# Designing a minibinder against an Alicyclobacillus universal stress protein

The target is a nucleotide-binding universal stress protein of the UspA family, from Alicyclobacillus.

Target sequence: MKKVLFATDGSAPSEKAGRVVRSLLDARPDVEVVILYVTPIPPYPAETMVTEAVFRAEEEFARELEATSRSWFAGYEDRIRFRNLRGVPVRVICDLAEAEGVDLIVVGRRGRGALNHLLMGSVSQGVLDHAKVPVLVVP

Starting binder, 69 residues: SDEDEDRIRELLELLFAVLIKLSNEDDVRILLQVPFSDDPNDVVRVELSVTPDGDMSVSARRYSRRRRR

Predicted structure:
Amino acid sequence: MKKVLFATDGSAPSEKAGRVVRSLLDARPDVEVVILYVTPIPPYPAETMVTEAVFRAEEEFARELEATSRSWFAGYEDRIRFRNLRGVPVRVICDLAEAEGVDLIVVGRRGRGALNHLLMGSVSQGVLDHAKVPVLVVP
Amino acid sequence: SDEDEDRIRELLELLFAVLIKLSNEDDVRILLQVPFSDDPNDVVRVELSVTPDGDMSVSARRYSRRRRR
């Protein structure tokens, strides 16, 4: 195992997943991690325009998330890359895993959202349903 | 295949070591899904848990992702 794709949305469940990934880095000196944040494409009515303020807010959020997620791996900076891509999260995660030739996808069980009852989130379930490489889900 | 089995075993051994280290304060649970054959819909799902008391549980289930007819 040499390359791990860690998909995160910065939430507490993904921080728990980050601790598992950090322990993989501790255990294996040859492992590299790609941190991925997917900026979701929101559904827009045909008449609605996305403003520059919305794009700036999304960029600022992604920069803050990068800083936060990189901080989970302090000491391992030379083995970490960060990617921010726009799209449907399940599709982006699975496509990037193939493009990067990763050996493992790591996701938290749930991401951001109001659902608080220990159910599998739509992203983690979608990745489990579509990935072609090993998937690790951290509750 | 023997190659797939070896890769799964190596990954599980690594994950058990990681979970034992992380279980100091809380129950730790993970779900690992791995490909089982050349069919991409043919997978094994392994649930791993370790408690702070050191109790460990493993369950594995072969699973097909194909739609039913």
């Amino acid at each position: 195992m040499k390359k791990v794709l860690f998909a995160t949305d910065g939430s507490a469940p993904s921080e728990k997943a980050g601790r598992v990934v950090r322990s993989l880095l501790d255990a294996r000196p040859d492992v590299e991690v790609v941190i991925l944040y997917v900026t979701p494409i929101p559904p827009y009515p045909a008449e609605t325009m996305v403003t520059e303020a919305v794009f700036r807010a999304e960029e600022e959020f992604a920069r803050e998330l990068e800083a936060t997620s990189r901080s989970w791996f302090a000491g391992y900076e030379d083995r970490i890359r960060f990617r921010n891509l726009r799209g449907v999260p399940v599709r982006v995660i699975c496509d990037l895993a193939e493009a990067e030739g990763v050996d493992l996808i790591v996701v938290g069980r749930r991401g951001r959202g109001a659902l608080n009852h220990l159910l599998m989130g739509s992203v983690s379930q979608g990745v489990l349903d579509h990935a072609k490489v090993p998937v690790l889900v951290v509750p | 295949s023997d190659e797939d089995e070896d890769r799964i075993r190596e990954l599980l051994e690594l994950l058990f070591a990681v979970l034992i280290k992380l279980s100091n304060e809380d129950d730790v649970r993970i779900l690992l899904q791995v490909p089982f054959s050349d069919d991409p819909n043919d997978v094994v799902r392994v649930e791993l848990s370790v408690t702070p008391d050191g109790d460990m549980s493993v369950s594995a289930r072969r699973y097909s992702r194909r739609r039913r007819r």

The site centres on the target's hydrophobic last strand, Val135 to Val138, and the loop before it. Flanking them are one helix bearing Val20, Leu24 and Arg28 and another bearing Leu128. The binder pairs its first strand with the target strand and lays its first helix alongside.

All structures and binding outcomes here are computed, and none has been checked by experiment. Every substitution is in the binder, and each variant is compared with the template, the best design so far.

## p.Leu22Lys and p.Pro35Gln

In the binder's helix, Leu22 rests against target Val20, while strand residue Pro35 touches target Val133 and Pro134. The predicted effect of making both polar is weaker binding.

Lys22 only grazes target Arg19 and Ser23, and Gln35 shifts to target Lys132. Lost hydrophobic contact at either position could be responsible. The starting design remains the template.

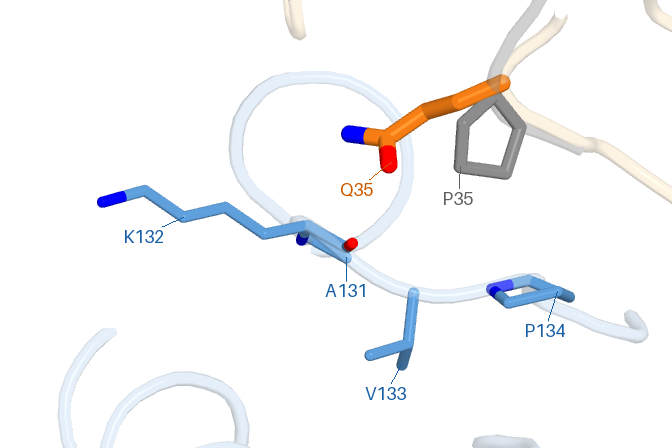
p.Pro35Gln near target Lys132 to Pro134, with the old side chain gray, the new one orange and target residues blue. Here and below, any dashes link polar atoms that lie close in one sampled model; the text follows the consensus of the predictions, so the two can differ.

## p.Leu11Tyr, p.Leu31Ile, p.Leu32Phe and p.Arg65Phe

Binder Leu11, Leu31 and Leu32 touch target Pro134, Leu128 and Leu136, respectively. Loop residue Arg65 hydrogen-bonds to the target backbone at Leu128, Asp129 and Ala131. With the template as baseline, these substitutions lower predicted affinity.

Tyr11 and Phe32 gain contacts, but Ile31 leaves target Leu128 and Phe65 cannot supply arginine's hydrogen bonds. The losses apparently outweigh the gains.

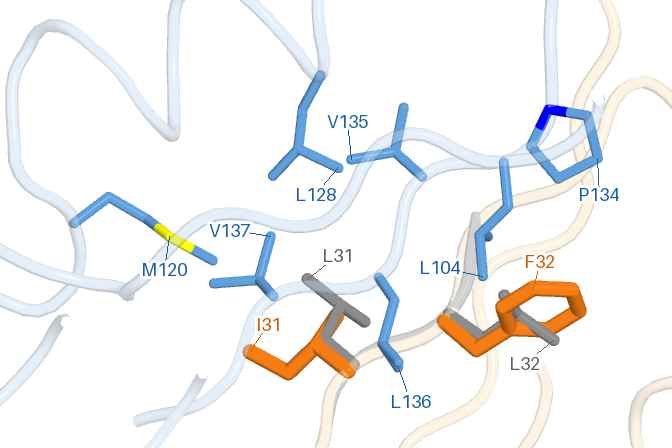
p.Leu31Ile and p.Leu32Phe near target Leu104, Leu128 and Leu136.

## p.Glu10Met, p.Leu14Lys, p.Leu22Met and p.Arg45Tyr

Binder Glu10 forms a salt bridge with target Arg28, Leu14 lies against target Leu24 and Arg28, and Leu22 meets target Val20. Arg45, in the binder's second strand, hardly reaches the target. This variant is predicted to be a far weaker binder than the template.

The salt bridge disappears, and Lys14 loses target Leu24 while placing positive charge beside target Arg28. That mismatch probably outweighs the added packing of Met22 and Tyr45.

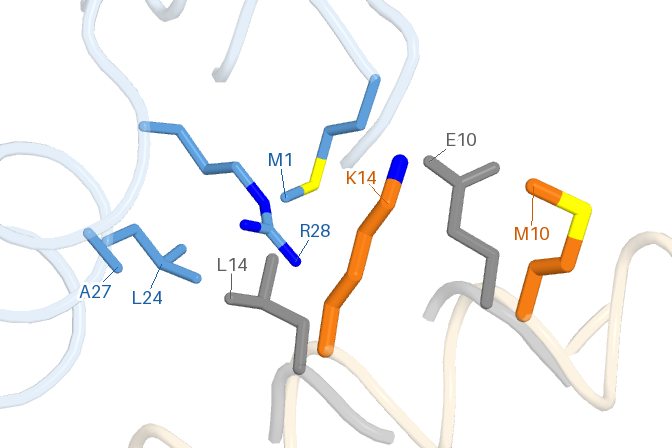
p.Leu14Lys and p.Glu10Met near target Leu24 and Arg28.

## p.Asp6Ala and p.Val18Ile

In the binder's helix, Asp6 has no lasting target contact and Val18 touches target Ser23. Set side by side, variant and template are predicted to bind about the same.

Ala6 stays out of contact, while the longer Ile18 also reaches target Leu24, seemingly too small a gain to matter. Neither substitution is kept.

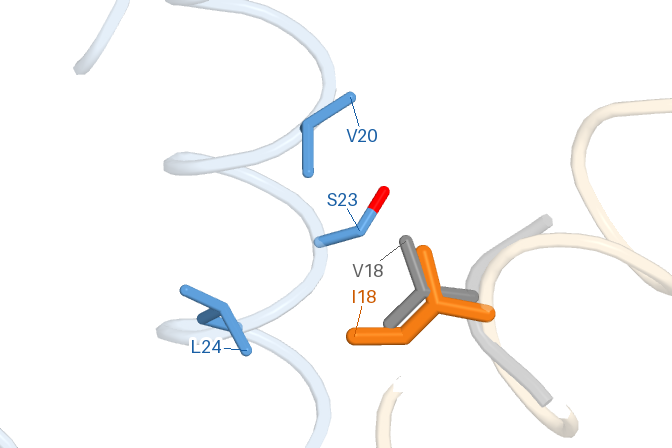
p.Val18Ile near target Val20, Ser23 and Leu24.

## p.Ile30Met and p.Gln33Thr

In the binder's first strand, Ile30 touches target Leu136, and Gln33 lies against target Leu128 and hydrogen-bonds to its backbone. For this pair, the computed binding verdict is strongly unfavorable.

Met30 adds contact with target Val20. Thr33 preserves strand pairing, but both it and binder Leu31 lose target Leu128, suggesting that leaving this leucine uncovered is costly.

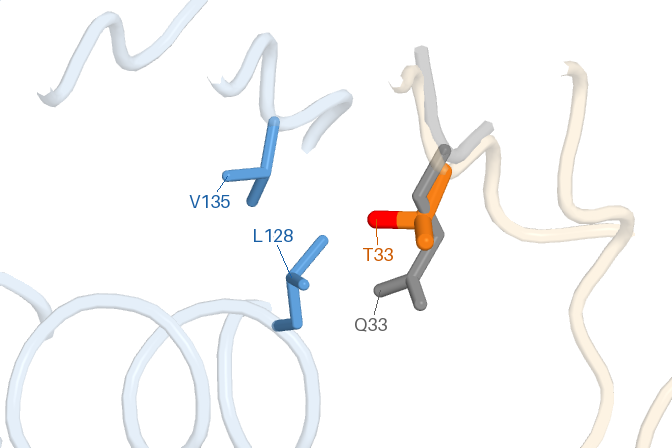
p.Gln33Thr near target Leu128 and Val135.

## p.Leu11Arg, p.Val18Met, p.Leu22Tyr and p.Pro35Glu

Binder Leu11 and Pro35 both touch target Pro134, while Val18 and Leu22 meet target Ser23 and Val20. Following these substitutions, predicted binding is greatly reduced.

The variant cannot be placed reliably on the target, so contacts offer no explanation. Introducing charges around the nonpolar target Pro134 is one possible cause.

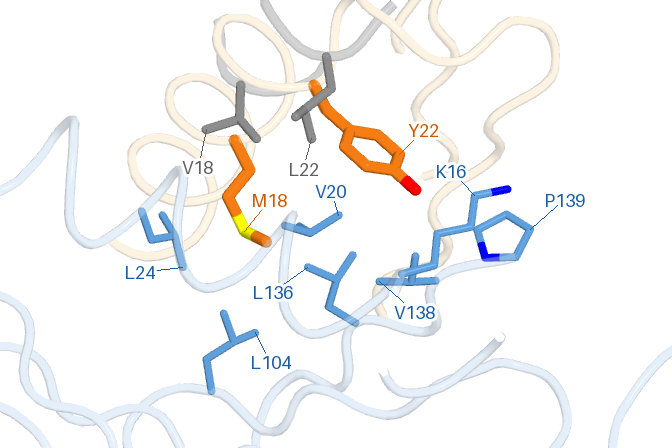
p.Leu22Tyr and p.Val18Met with target Val20, Leu24 and Leu136.

## p.Leu22Lys, p.Leu31Phe, p.Leu32Val and p.Pro35Glu

The original binder residues make hydrophobic contacts with target Val20, Leu128, Leu136 and Pro134, respectively. The expected effect of replacing them is much weaker binding.

No trustworthy bound arrangement emerges. Adding charges while reshaping the strand's side chains may spoil the hydrophobic fit.

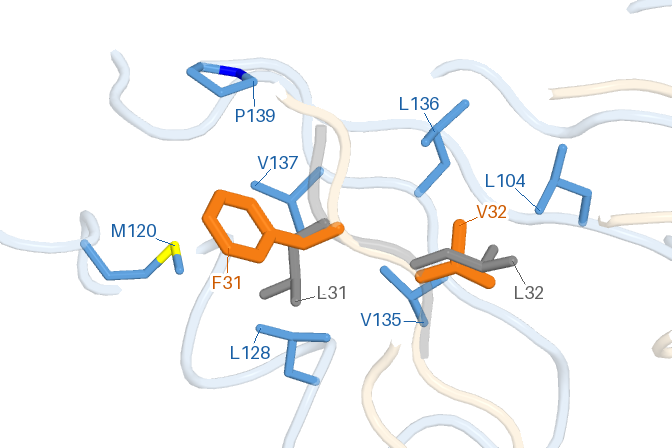
p.Leu31Phe and p.Leu32Val with target Leu128, Leu136 and Val137.

## p.Lys21His, p.Ile30Asp, p.Gln33Lys and p.Arg45Ile

Binder Ile30 and Gln33 engage target Leu136 and Leu128, whereas Lys21 and Arg45 make little or no contact. Relative to the template, these substitutions sharply lower predicted affinity.

The modelled complex is too uncertain to read. Asp30 is a plausible culprit, since burying a carboxylate against leucine strips away its water without providing a partner.

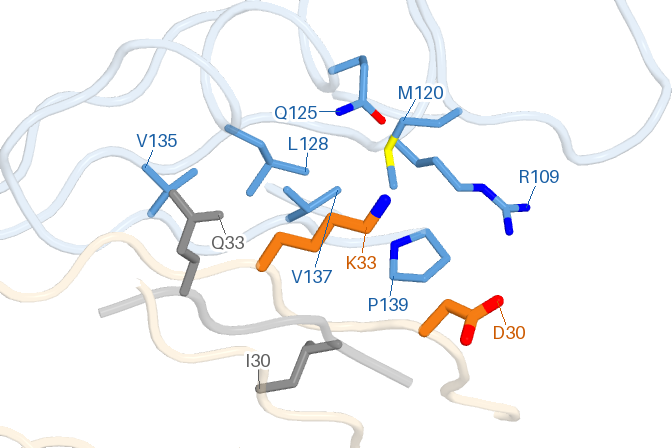
p.Gln33Lys and p.Ile30Asp, laid onto the template's pose, with target Arg109, Leu128 and Val137.

## p.Arg29Ser and p.Ile30Val

On the binder's first strand, Arg29 sits near the similarly charged target Arg109, and Ile30 touches target Leu136. This variant is predicted to be a stronger binder than the template.

Ser29 just brushes target Pro139, and Val30 retains target Leu136. Relief of charge repulsion is a likely reason, although neither substitution is tested alone. Both are carried into the new template.

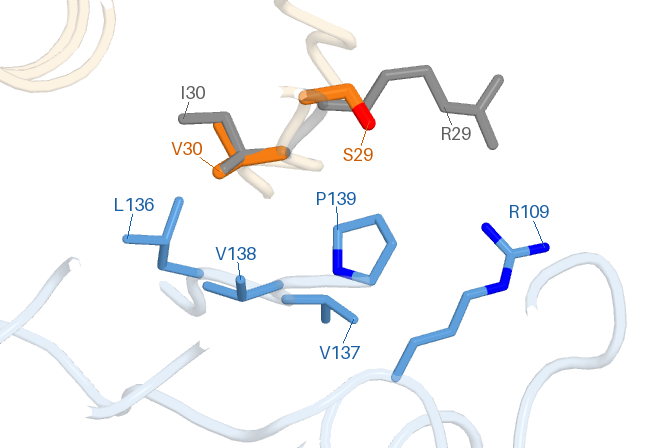
p.Ile30Val and p.Arg29Ser near target Arg109, Leu136 and Pro139.

## p.Leu14Phe and p.Gln33Leu

In this template, Leu14 touches target Met1, Leu24 and Arg28, and Gln33 hydrogen-bonds to the backbone of target Leu128. Compared with it, the variant is predicted to bind more weakly.

Phe14 keeps the same partners. Leu33 still covers target Leu128 but lacks that hydrogen bond. Either this loss or the bulkier ring at position 14 could contribute.

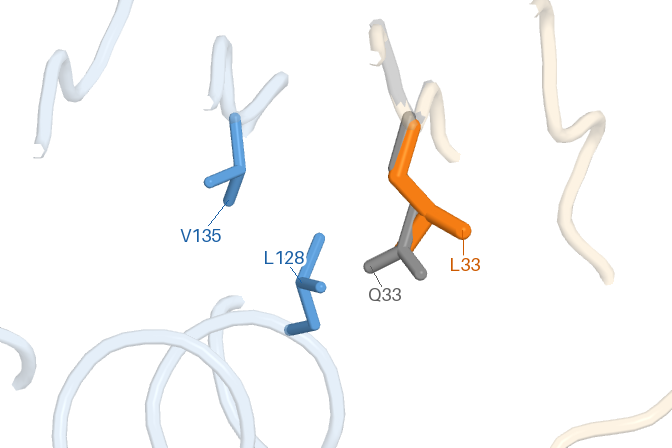
p.Gln33Leu near target Leu128 and Val135.

## p.Ala17Glu, p.Pro35Asn, p.Pro40His and p.Pro52Ser

Binder Pro35 touches target Val133 and Pro134, while helix residue Ala17 and loop residues Pro40 and Pro52 lack stable target contacts. For this set, the computed binding verdict is favorable.

Glu17 forms a salt bridge with target Arg28, Asn35 hydrogen-bonds to the target backbone at Ala131 and Val133, and His40 meets target Lys132. Ser52 remains out of contact. The new interactions plausibly share the credit, and all four substitutions enter the template.

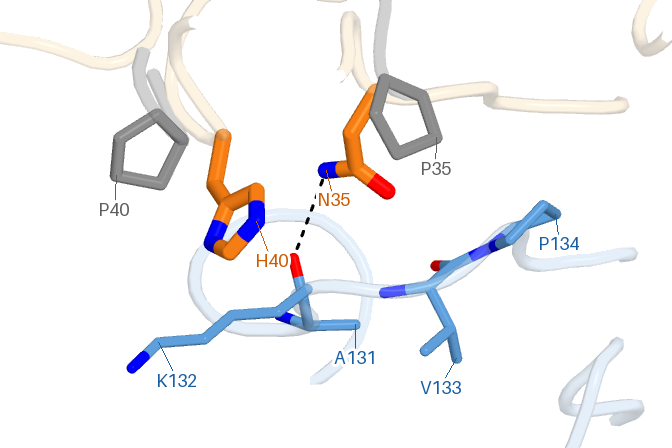
p.Pro35Asn and p.Pro40His near target Ala131, Lys132 and Val133.

## p.Gln33Tyr and p.Asn35His

Both binder amides hydrogen-bond to the target backbone, Gln33 at Leu128 and Asn35 at Ala131 and Val133. Following their replacement, predicted binding is essentially unaltered.

Tyr33 loses the side-chain hydrogen bond but covers target Leu128 and Val137, and His35 retains the bond to target Ala131. Broader packing may offset the polar losses. The template is unchanged.

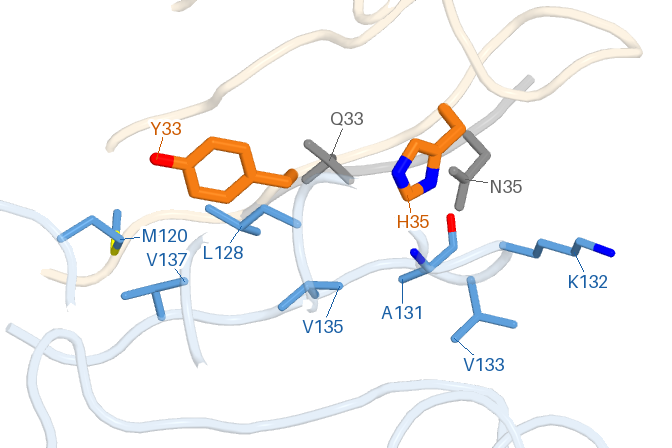
p.Asn35His and p.Gln33Tyr near target Leu128, Ala131 and Val137.

## p.Leu14Phe and p.Val34Ser

Binder Leu14 sits among target Met1, Leu24 and Arg28, and strand residue Val34 rests on target Pro134. The predicted effect of these substitutions is that binding weakens.

Phe14 additionally reaches target Ala27, but Ser34 scarcely meets target Pro134. Lost nonpolar contact may be the cause, though the phenylalanine could also contribute.

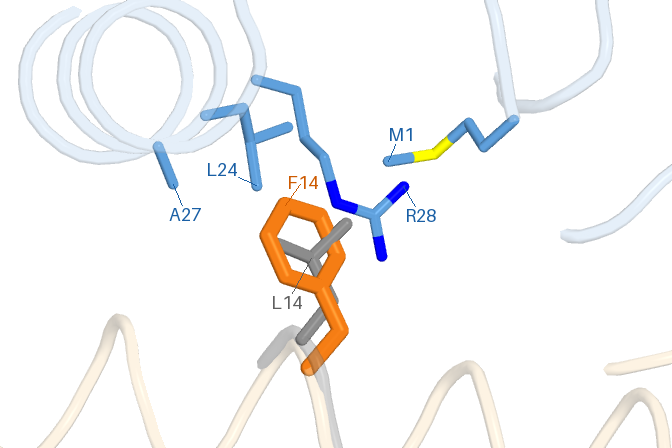
p.Leu14Phe near target Met1, Leu24, Ala27 and Arg28.

## p.Leu14Phe, p.Gln33Gly, p.Arg45Phe and p.Arg65Tyr

Binder Gln33 and Arg65 hydrogen-bond to the target backbone around Leu128, a region Arg45 only skims, and Leu14 lies against target Leu24. Against the template baseline, these substitutions greatly lower modelled affinity.

Phe14 gains target Ala27 and Phe45 covers target Leu128, but the side-chain hydrogen bonds from positions 33 and 65 vanish. Aromatic packing apparently cannot compensate, and glycine may also loosen the strand.

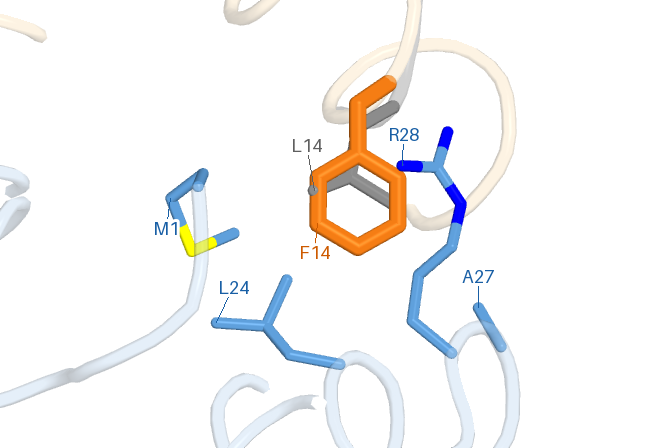
p.Leu14Phe with target Met1, Leu24, Ala27 and Arg28.

## p.His40Phe and p.Arg65His

In the binder's loops, His40 touches target Lys132 and Arg65 grips the backbone where the target's Leu128 helix ends. The variant is modelled as a weaker binder than the template.

Phe40 spreads across target Asp129 to Lys132, but His65 merely grazes target Asp129. Histidine is probably too short to reproduce arginine's hydrogen bonds.

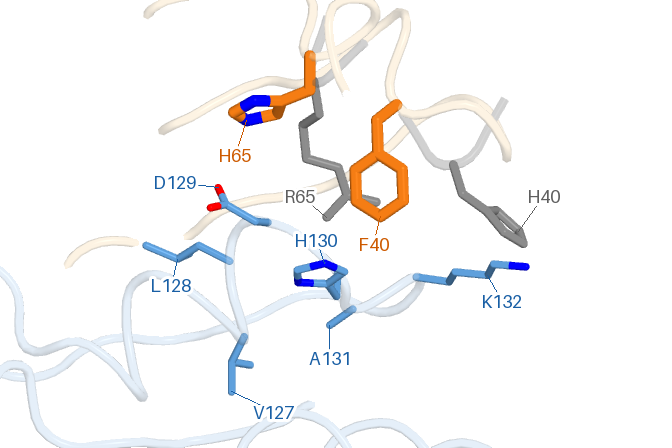
p.Arg65His and p.His40Phe near target Leu128 to Lys132.

## p.Leu22Tyr and p.Arg68Tyr

Binder Leu22 now touches target Val20 and Ser23, while Arg68, in the tail, has no persistent target partner. Between variant and template, the variant is expected to bind less tightly.

Tyr22 trades target Ser23 for Arg19, Tyr68 makes no lasting contact, and binder Leu32 loses target Leu136. The larger ring at position 22 may disturb nearby packing.

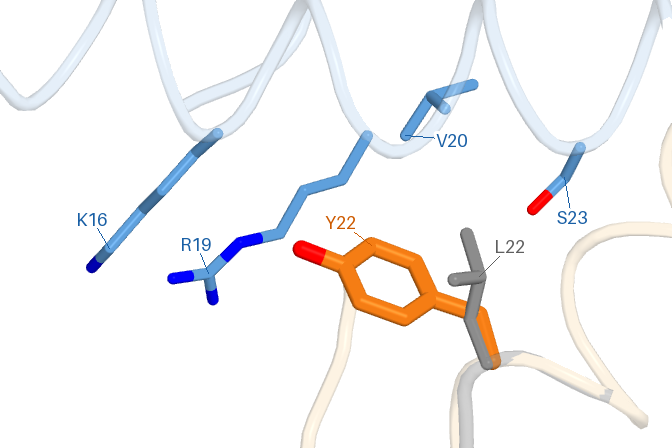
p.Leu22Tyr near target Arg19, Val20 and Ser23.

## p.Val18Tyr and p.Asn35Gln

Binder Val18 meets target Ser23 and Leu24, and Asn35 hydrogen-bonds to target Ala131 and Val133. Here the predicted binding verdict is strongly unfavorable.

Gln35 keeps those bonds. Tyr18 reaches target Ala27, but binder Leu14, Glu17 and His40 lose target Leu24, Arg28 and Lys132, respectively. Tyrosine may wedge the helices apart, although its effect is not isolated.

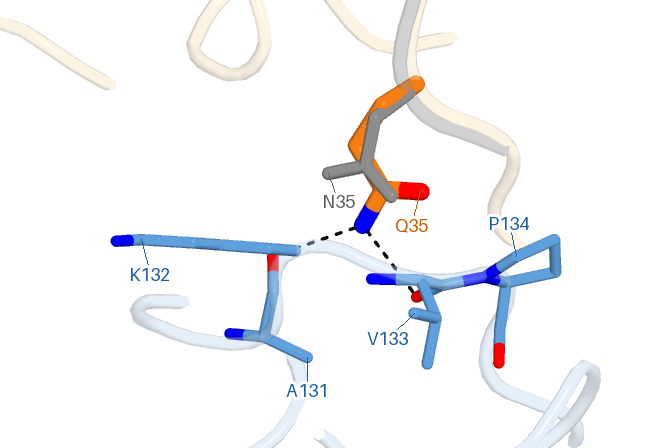
p.Asn35Gln near target Ala131, Lys132 and Val133.

## p.Val30Phe and p.Arg65Met

Binder Val30 rests on target Leu136, and Arg65 hydrogen-bonds to target Leu128, Asp129 and Ala131. Following these substitutions, computed binding is sharply reduced.

Met65 touches target Asp129 without hydrogen bonding. Phe30 reaches target Val20, while binder Val18 and Leu22 lose some contact with that helix. Crowding and lost hydrogen bonds may both contribute.

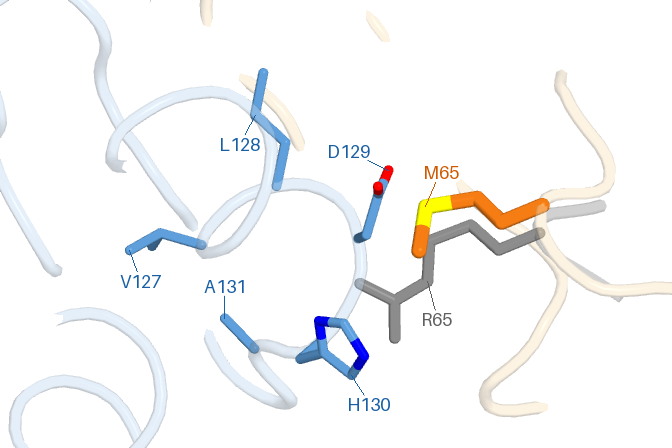
p.Arg65Met near target Leu128, Asp129 and Ala131.

## The final design and what the target favors

The best design combines p.Arg29Ser and p.Ile30Val with p.Ala17Glu, p.Pro35Asn, p.Pro40His and p.Pro52Ser. It has a confidently modelled interface and is predicted to bind far better than the start.

Final sequence: SDEDEDRIRELLELLFEVLIKLSNEDDVSVLLQVNFSDDHNDVVRVELSVTSDGDMSVSARRYSRRRRR

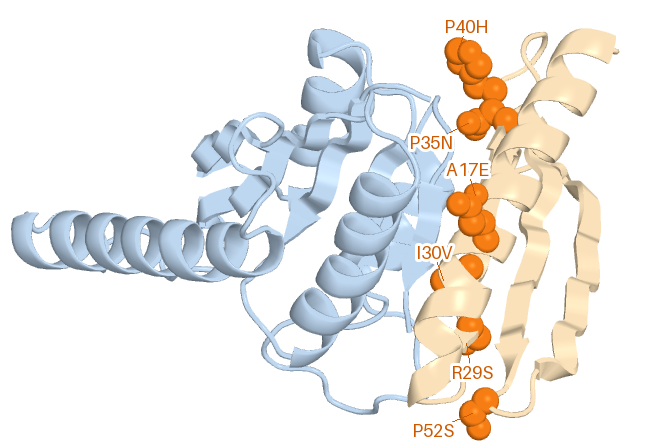
The final complex, with the target pale blue, the binder pale orange and side chains that differ from the start as orange spheres.

The predictions favor a binder strand whose backbone at positions 31 and 33 pairs with target Val137 and Val135, surrounded by aliphatic side chains. Binder Leu15, Val30 and Leu32 cover target Leu136, Leu11 and Val34 cover target Pro134, and Leu14, Val18 and Leu22 fit against the target's Val20 helix. Target Leu128 is covered by binder Leu31 and position 33, where glutamine serves and tyrosine is tolerated alongside His35.

Around this core, the predictions favor matched polar groups: Glu17 facing target Arg28, a small neutral residue at position 29 near target Arg109, His40 beside target Lys132, and Asn35 and Arg65 bonding to the target backbone.

They disfavor charges in the hydrophobic core, positive charge near the target's arginines, very short side chains at position 33, and aromatic rings at positions 14, 18, 22 and 30. Every variant that replaces binder Arg65 also loses predicted affinity. Because the substitutions come in groups, each of these positional preferences remains an inference.